Target, a DUF402 domain-containing protein: MPSSDAPRWLRPLGPGVRTLPAGEWWDAVRVPLATGLSILEHLGPRTGAVIEDGYGGSGILYWLVPPGEAVDWHLPPAQILGPGSHVAIPPRHRTYAPGLHWRVPPTRTRHWTDPAGLHAALRATLS

Starting antibody Fv, numbered sequentially along each chain: VH: QVQLVQSGAEVKKPGASVKVSCKASGYTFTDYVINWVRQAPRQGLEWMGMINPEIGYTRYAQKFKDRVTMTRDTSTSTVYMELSSLRSEDTAVYYCARSAFEDESIAVIAYWGQGTLVTVSS VL: DIVMTQTPLSLSVTPGQPASISCRSSESLVHNVGLNLLYWYLHKPGQPPQLLIYLASDRGSGVPDRFSGSGSGTDFTLKISRVEAEDVGVYYCMQSASASYTFGGGTKVEIK

Folding the sequences together gives this model.
């Protein structure tokens, strides 16, 4: 087995949830769960990693994108989390509910979602 | 042990450029971002920007963005900061600094190089 | 840019006495997840800066418990319960709540 199938920023640094800054390894696109599920259907296997936060009743999905690539997006209700924002990151193997987990787990080579593809999926879903 | 060793002091004339190197050792170079911070005489600390050495992504403070370029060479585990169009007010000690994870919860700027004095005079 | 204002500009302290340093930011340093993105550094003569406090109140690795941080939002305080000779230097607050990190102007601490 490869020694790691996770991105470098998610290396084993502890067993718990980590709050990591956006604007270094990724920026995040935060959407309500219902919107996010439609985006997942649109992207299919093209999606990168997706975090689900189901606590608080309605649920939230987070997509990770290369840093700086979504800075000028204006697509409410999607919220762009860039430098100065933080995201709670589940441990690499937390891939199941309940609680904060990887709905689509990251790999070393597929953890970002392609910005153009995600933008198109957002526009298609929000229109 | 994490070490950041910077290049030696430089004396430059106004209008020139300076390129300061920062060689990392004691850790996996591409796992952590590197920040650049300077201090002019009788002034406070000033953040200039950062580089992610794995992906090459940079972010610069607004004050410097038109004059600073940060690069890295992963084969030598070295980052570089180049500041162009130098003025006398750019006389300062320039530091590279690596992030660390404190309490496994958040990345902070924690490991600093020894500093490089750049003097800009006619 | 977020402006960070420190007071006082300098302190002269008898060894063993407490010291208190204030930092005020022009904007709230609490962002999307409830963290106070405020840090304290000590810059001793002849040495690089060193981290003292992160997230407003957490001590960095190896930092003595006589150092404590408090505050939230825009108002923050660093306290040294008992100043020692090795604590001489300039103390800086810093924020990471925006794309451009900024430091306070510094507070010089000296021993009488």
């Amino acid at each position: 087995m490869p020694s790691s199938d996770a991105p470098r920023w998610l290396r084993p640094l502890g067993p718990g949830v980590r709050t990591l800054p956006a604007g270094e390894w990724w920026d995040a696109v935060r959407v309500p769960l219902a919107t996010g599920l439609s985006i997942l259907e649109h992207l299919g296997p093209r999606t990168g990693a997706v975090i689900e936060d189901g606590y608080g009743g309605s649920g939230i999905l987070y997509w990770l994108v290369p840093p700086g690539e979504a800075v000028d997006w204006h697509l409410p209700p999607a919220q762009i989390l860039g430098p100065g924002s933080h995201v709670a990151i589940p441990p690499r193997h937390r891939t199941y509910a309940p609680g904060l987990h990887w709905r689509v787990p990251p790999t070393r080579t597929r953890h970002w979602t392609d910005p153009a593809g995600l933008h198109a999926a957002l526009r298609a879903t929000l229109s | 042990q994490v070490q950041l060793v910077q290049s030696g002091a430089e004396v430059k004339k106004p209008g020139a450029s300076v390129k300061v190197s920062c060689k990392a050792s004691g850790y996996t170079f591409t796992d952590y971002v590197i920040n650049w911070v300077r201090q002019a005489p009788r002034q406070g600390l000033e953040w200039m920007g950062m580089i992610n050495p794995e992906i090459g992504y940079t972010r610069y403070a607004q004050k410097f963005k038109d004059r600073v370029t940060m690069t890295r060479d992963t084969s030598t585990s070295t980052v570089y900061m180049e500041l162009s169009s130098l003025r006398s007010e750019d006389t300062a000690v320039y530091y590279c600094a690596r992030s660390a994870f404190e309490d496994e919860s958040i990345a902070v700027i924690a490991y600093w190089g020894q500093g490089t004095l750049v003097t800009v005079s006619s | 840019d977020i402006v960070m204002t420190q007071t006082p500009l300098s302190l002269s302290v008898t060894p063993g006495q407490p010291a208190s340093i204030s930092c005020r930011s022009s904007e709230s340093l609490v962002h999307n997840v409830g963290l106070n993105l405020l840090y304290w550094y000590l810059h001793k003569p002849g040495q690089p800066p060193q981290l003292l406090i992160y997230l407003a109140s957490d001590r960095g690795s190896g930092v003595p418990d006589r150092f404590s941080g408090s505050g939230s939002g825009t108002d923050f305080t660093l306290k040294i319960s008992r100043v020692e000779a090795e604590d001489v230097g300039v103390y800086y607050c810093m924020q990471s709540a925006s794309a451009s990190y900024t430091f306070g102007g510094g507070t010089k601490v000296e021993i009488k």

All structures here, and every gain or loss in binding, are computed rather than measured.

## Trial 1: VH I55Y

Claim: VH I55Y and the starting design, our first incumbent, bind the target about equally. True or false?

Result: False; predicted binding is far worse. In CDR-H2, I55 rests against target P67 and W112, while the tyrosine variant has no reliable pose. The larger ring probably does not fit this hydrophobic spot.

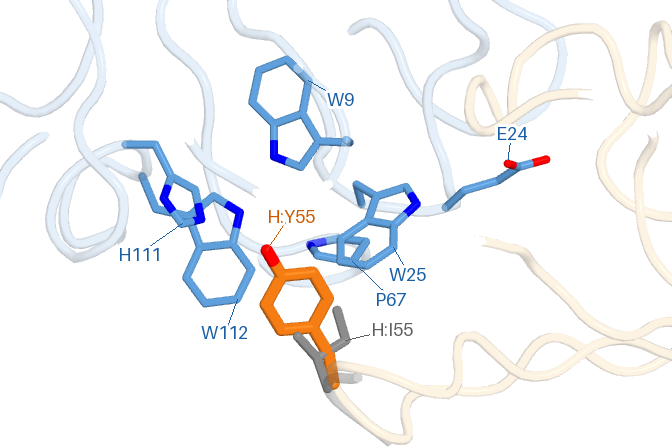
VH I55Y near target W25, P67 and W112, with the old side chain gray, the new one orange and target residues blue. Dashes in these pictures mark polar contacts in a single prediction; the text counts only contacts that most of the models share.

## Trial 2: VL S98H

Is VL S98H worth synthesizing for tighter binding?

Result: No, it is expected to bind far worse. In CDR-L3, S98 grazes target P83 and G84. With histidine, no convincing complex emerges, which may reflect limited room beside this target loop.

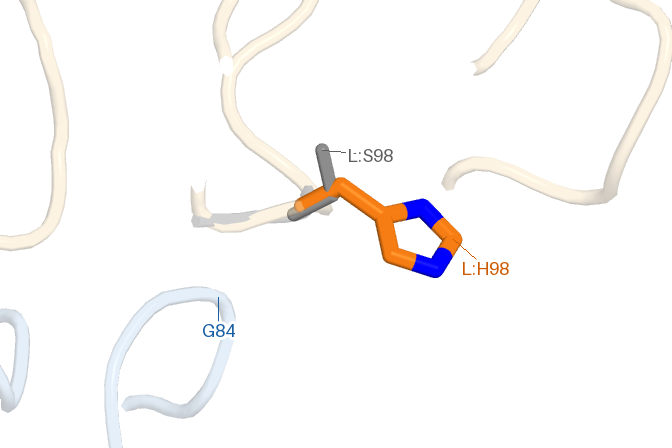
VL S98H beside target G84.

## Trial 3: VH S99I

Does VH S99I enhance binding?

Result: Yes, predicted binding is enhanced, and this variant becomes the incumbent. Neither side chain at this CDR-H3 position steadily touches the target, and VH I106 loses its packing against target H86. The contacts do not explain the gain; isoleucine may help shape the loop.

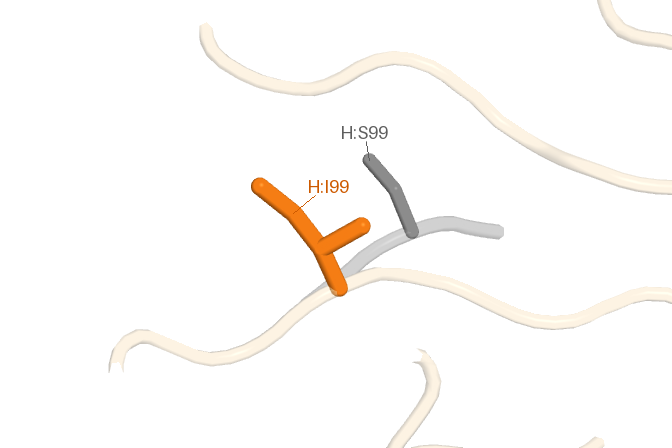
VH S99I, with no target residue close enough to draw.

## Trial 4: VH I106G + VL L35I + VL S98H

Does VH I106G + VL L35I + VL S98H bind more tightly than the incumbent?

Result: No; modelled binding is weaker. VH G106 gives up a light touch on target T19. VL I35 keeps T19 and adds target H86, while VL H98 skims target P83 and G84 as serine does.

Elsewhere, VH E102 gains a salt bridge to target R18, but VH F101 stops packing against R18 and L20, and VH S105 loses a backbone hydrogen bond to T19. A disturbed CDR-H3 may be the cost, though no single change can be blamed.

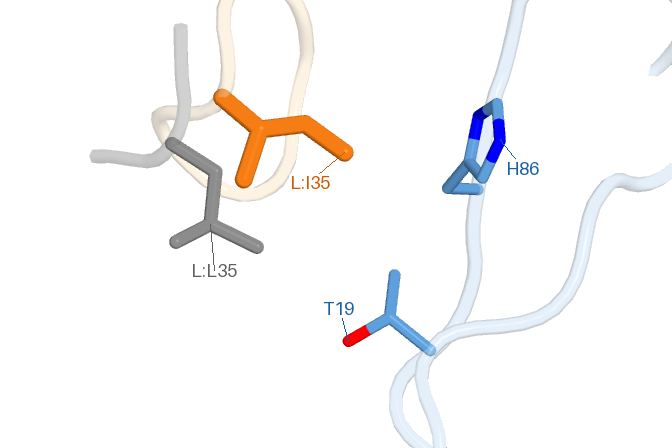
VL L35I with target T19 and H86.

## Trial 5: VL H31D

With VL H31D, is binding tightened or loosened?

Result: Greatly loosened, by the prediction. In this incumbent, H31 of CDR-L1 has no lasting target contact, yet the aspartate variant cannot be placed with confidence. No lost contact at this position explains it; perhaps the new charge lacks a well-placed partner.

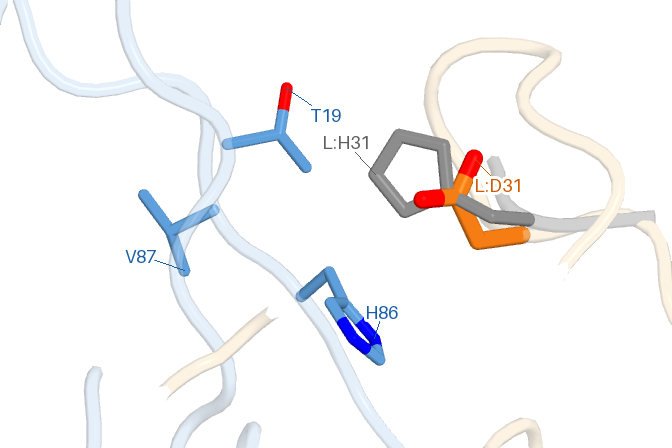
VL H31D near target T19, H86 and V87.

## Trial 6: VH F101Y + E104G + A107S

Claim: VH F101Y + E104G + A107S and the incumbent bind about equally. True or false?

Result: False; the variant is predicted to bind better, and all three CDR-H3 changes carry forward. Position 101 trades packing against target R18 and L20 for a hydrogen bond to target W25. Position 104 keeps only R18 from its faint contacts with target G14, P15 and R18. Where A107 brushes target T19, S107 lies against target P21 and hydrogen-bonds to E24.

VH I55 also gains packing against W25, while VH S105 loses its backbone bond to T19. The new hydroxyls plausibly suit the polar groups of E24 and W25, but the credit belongs to the set.

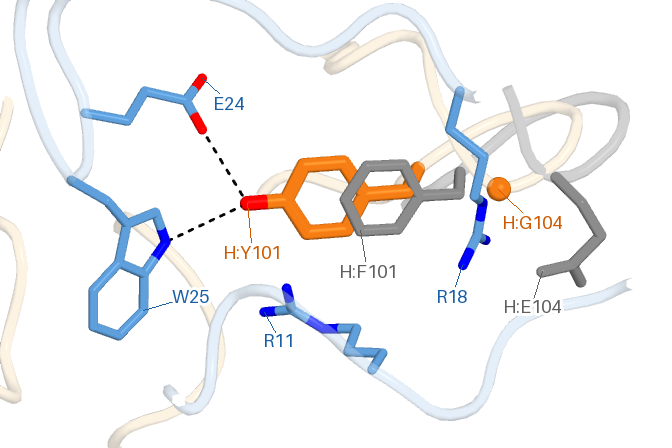
VH F101Y + E104G with target R11, R18, E24 and W25.

## Trial 7: VH N52W

If the goal is tighter binding, is VH N52W worth making?

Result: No, computed binding is far worse. In CDR-H2, N52 hydrogen-bonds to the backbone of target E24 and nestles against W25. The tryptophan variant finds no dependable pose, probably because a bulky indole cannot reproduce the small amide's fit.

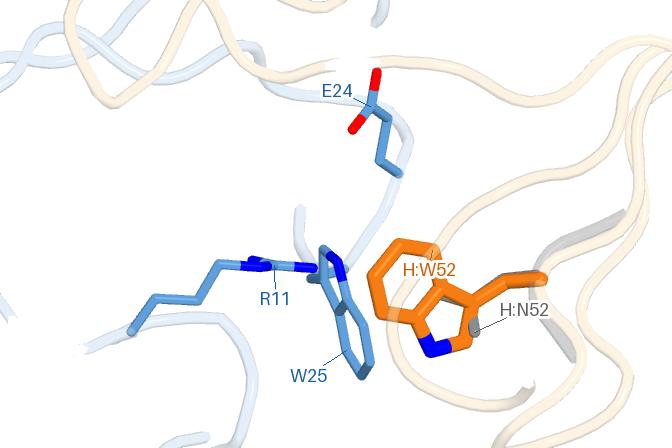
VH N52W near target R11, E24 and W25.

## Trial 8: VH S105G

Is binding enhanced by VH S105G?

Result: No, predicted binding is essentially unaltered, so the incumbent stays. Either residue in CDR-H3 skims target R18 through P21, and the variant adds a backbone hydrogen bond between VH G104 and target T19. The serine side chain appears dispensable.

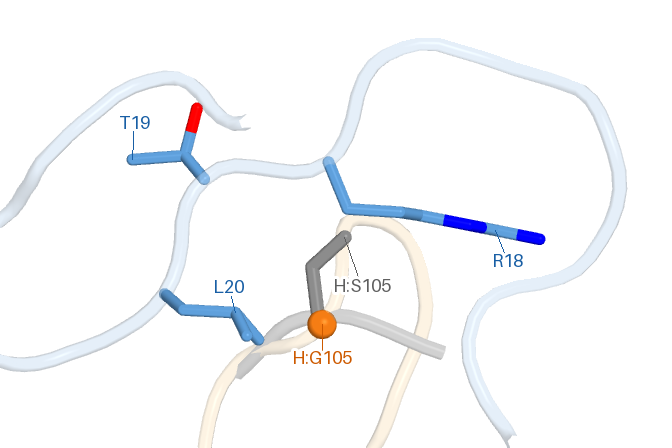
VH S105G alongside target R18, T19 and L20.

## Trial 9: VH Y57S

Does VH Y57S hold the target more tightly than the incumbent?

Result: No; predicted binding is weaker. In CDR-H2, Y57 packs against target P67, which serine hardly reaches. VH S105 gains a hydrogen bond to the target T19 backbone, apparently too little to replace an aromatic ring resting on proline.

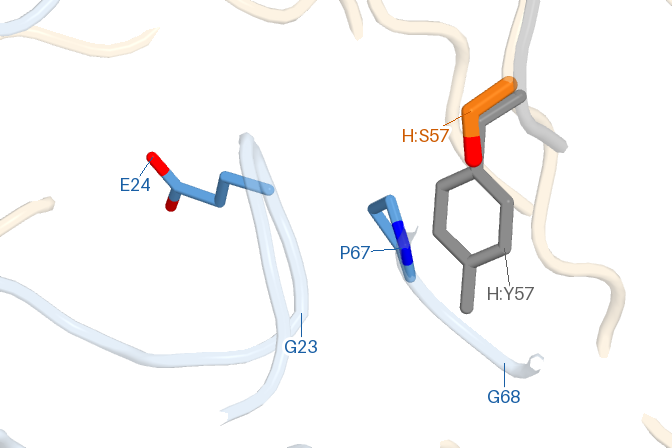
VH Y57S with target G23, E24, P67 and G68.

## Trial 10: VL H31D

On the present incumbent, does VL H31D tighten or loosen binding?

Result: It tightens modelled binding, giving a new incumbent. VL H31 now packs against target H86, and aspartate, a good acceptor, turns that contact into a hydrogen bond. VL L35 also gains packing against H86.

The same change fares badly in trial 5. Only the CDR-H3 changes of trial 6 separate the two backgrounds, so they presumably bring this position within reach of its partner.

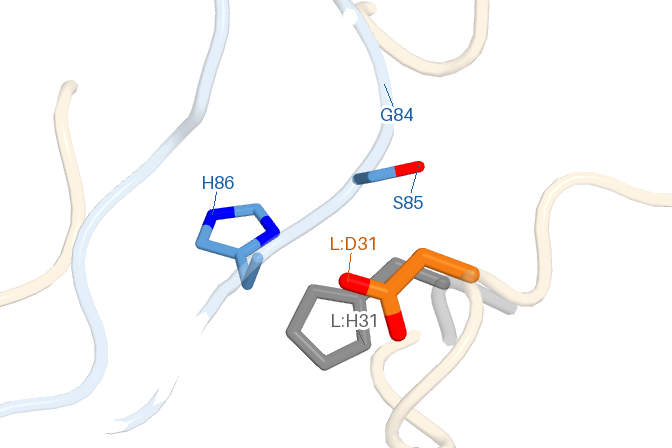
VL H31D with target G84, S85 and H86.

## Trial 11: VH Y101F

Claim: VH Y101F and the incumbent bind about equally. True or false?

Result: True, as predicted binding goes, and the incumbent keeps tyrosine. VH Y101 now hydrogen-bonds to target E24, whereas phenylalanine only grazes L20 and E24. Target W25 swaps packing with VH E54 and I55 for packing with VH V33 and a hydrogen bond to E54, and VH D31 loses its salt bridge to target R8. The hydroxyl seems inessential here.

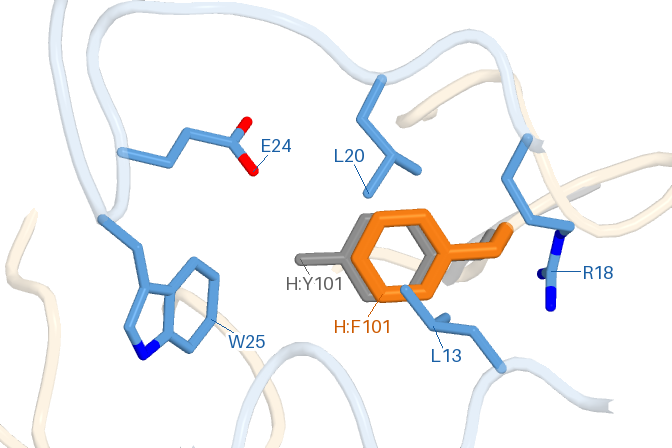
VH Y101F near target L20, E24 and W25.

## Trial 12: VH N52K + VH Y57W + VL S98L

Is VH N52K + VH Y57W + VL S98L worth synthesizing for tighter binding?

Result: No, it is expected to bind far worse, and in a different pose. VH position 52 leaves target E24 and W25 to hydrogen-bond to the target P67 backbone. VH position 57 trades P67 for a glancing contact with target V71, and VL position 98 loses its touch on target P83 and G84. The larger side chains may dislodge the binder, but their effects cannot be separated.

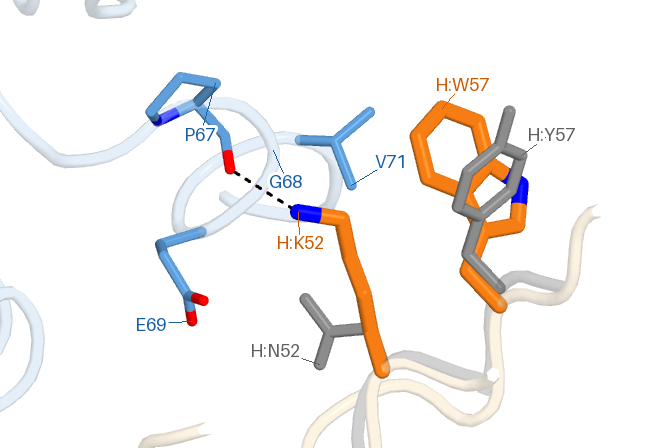
VH N52K + Y57W with target P67, G68, E69 and V71.

## Trial 13: VH T30Y + VH I106L + VL L37F

Does VH T30Y + VH I106L + VL L37F enhance binding?

Result: No, computed binding is diminished. In CDR-H1, Y30 replaces a hydrogen bond to target R8 with packing. VH L106 still brushes target T19 but no longer H86, and VL F37 keeps target H86 but loses G84.

VH M50 and Y101 gain packing against target E24 and P12 respectively, and VL D31 bonds to the H86 backbone. However, Y101 loses its bond to E24, and VL L35 its packing against H86. The losses seemingly outweigh the gains, with no single change isolated.

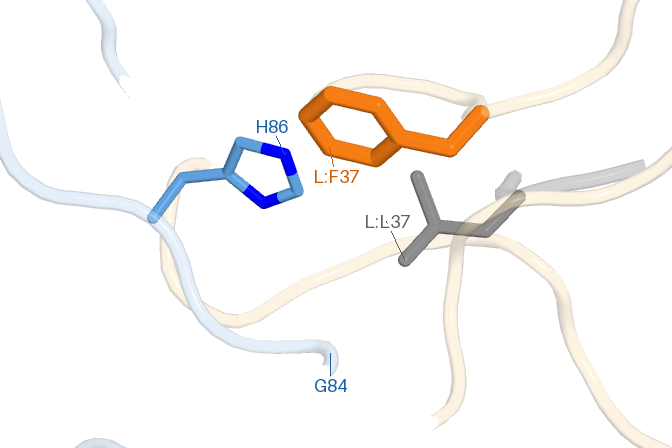
VL L37F with target G84 and H86.

## Trial 14: VH R59Y

Does VH R59Y bind more tightly than the incumbent?

Result: No; predicted binding is far weaker. In CDR-H2, R59 hydrogen-bonds to the backbone of target G23 and lies against P83, while tyrosine holds neither. Arginine's reach and hydrogen-bond donors probably both matter.

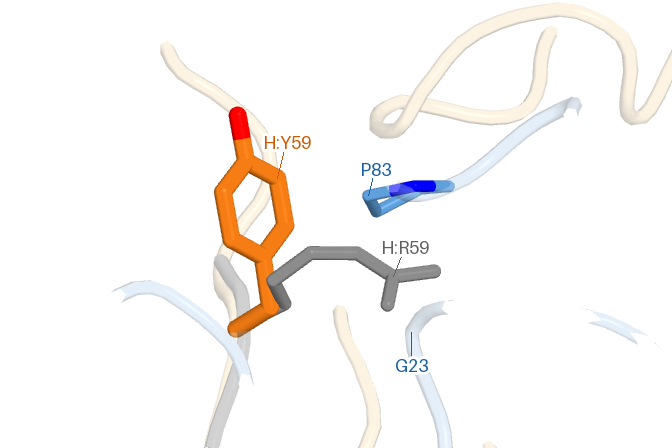
VH R59Y with target G23 and P83.

## What this target wants

The best design overall carries VH S99I + F101Y + E104G + A107S and VL H31D, and is predicted to bind far better than the start: VH: QVQLVQSGAEVKKPGASVKVSCKASGYTFTDYVINWVRQAPRQGLEWMGMINPEIGYTRYAQKFKDRVTMTRDTSTSTVYMELSSLRSEDTAVYYCARIAYEDGSISVIAYWGQGTLVTVSS VL: DIVMTQTPLSLSVTPGQPASISCRSSESLVDNVGLNLLYWYLHKPGQPPQLLIYLASDRGSGVPDRFSGSGSGTDFTLKISRVEAEDVGVYYCMQSASASYTFGGGTKVEIK

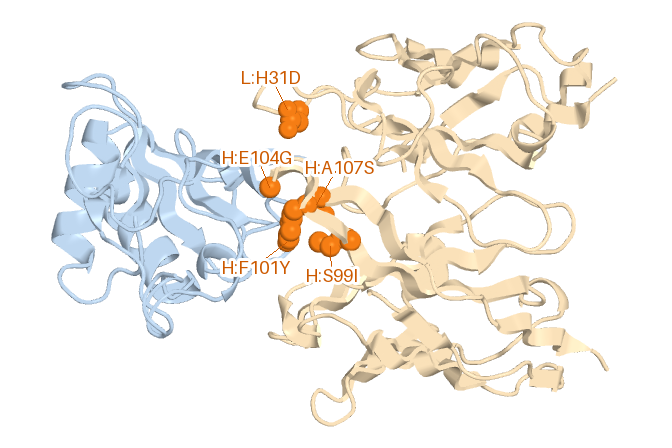
The final complex, with the target pale blue, the binder pale orange and side chains that differ from the start as orange spheres.

The predictions favor keeping the CDR-H2 contacts: a small amide at VH 52 for target E24 and W25, an aliphatic side chain at VH 55 for W25, P67 and W112, an aromatic ring at VH 57 for P67, and arginine at VH 59 for G23 and P83. Nearby, VH T30, D31 and E54 offer polar and acidic partners to target R8.

In CDR-H3 they favor isoleucine at VH 99 and, as a set, Y101, G104 and S107, though phenylalanine serves about as well at 101. With that loop in place, they favor aspartate at VL 31, which joins VL N32, L35 and L37 around target H86. They argue against bulky rings at VH 52 and 55, serine at VH 57, tyrosine at VH 59 and histidine at VL 98.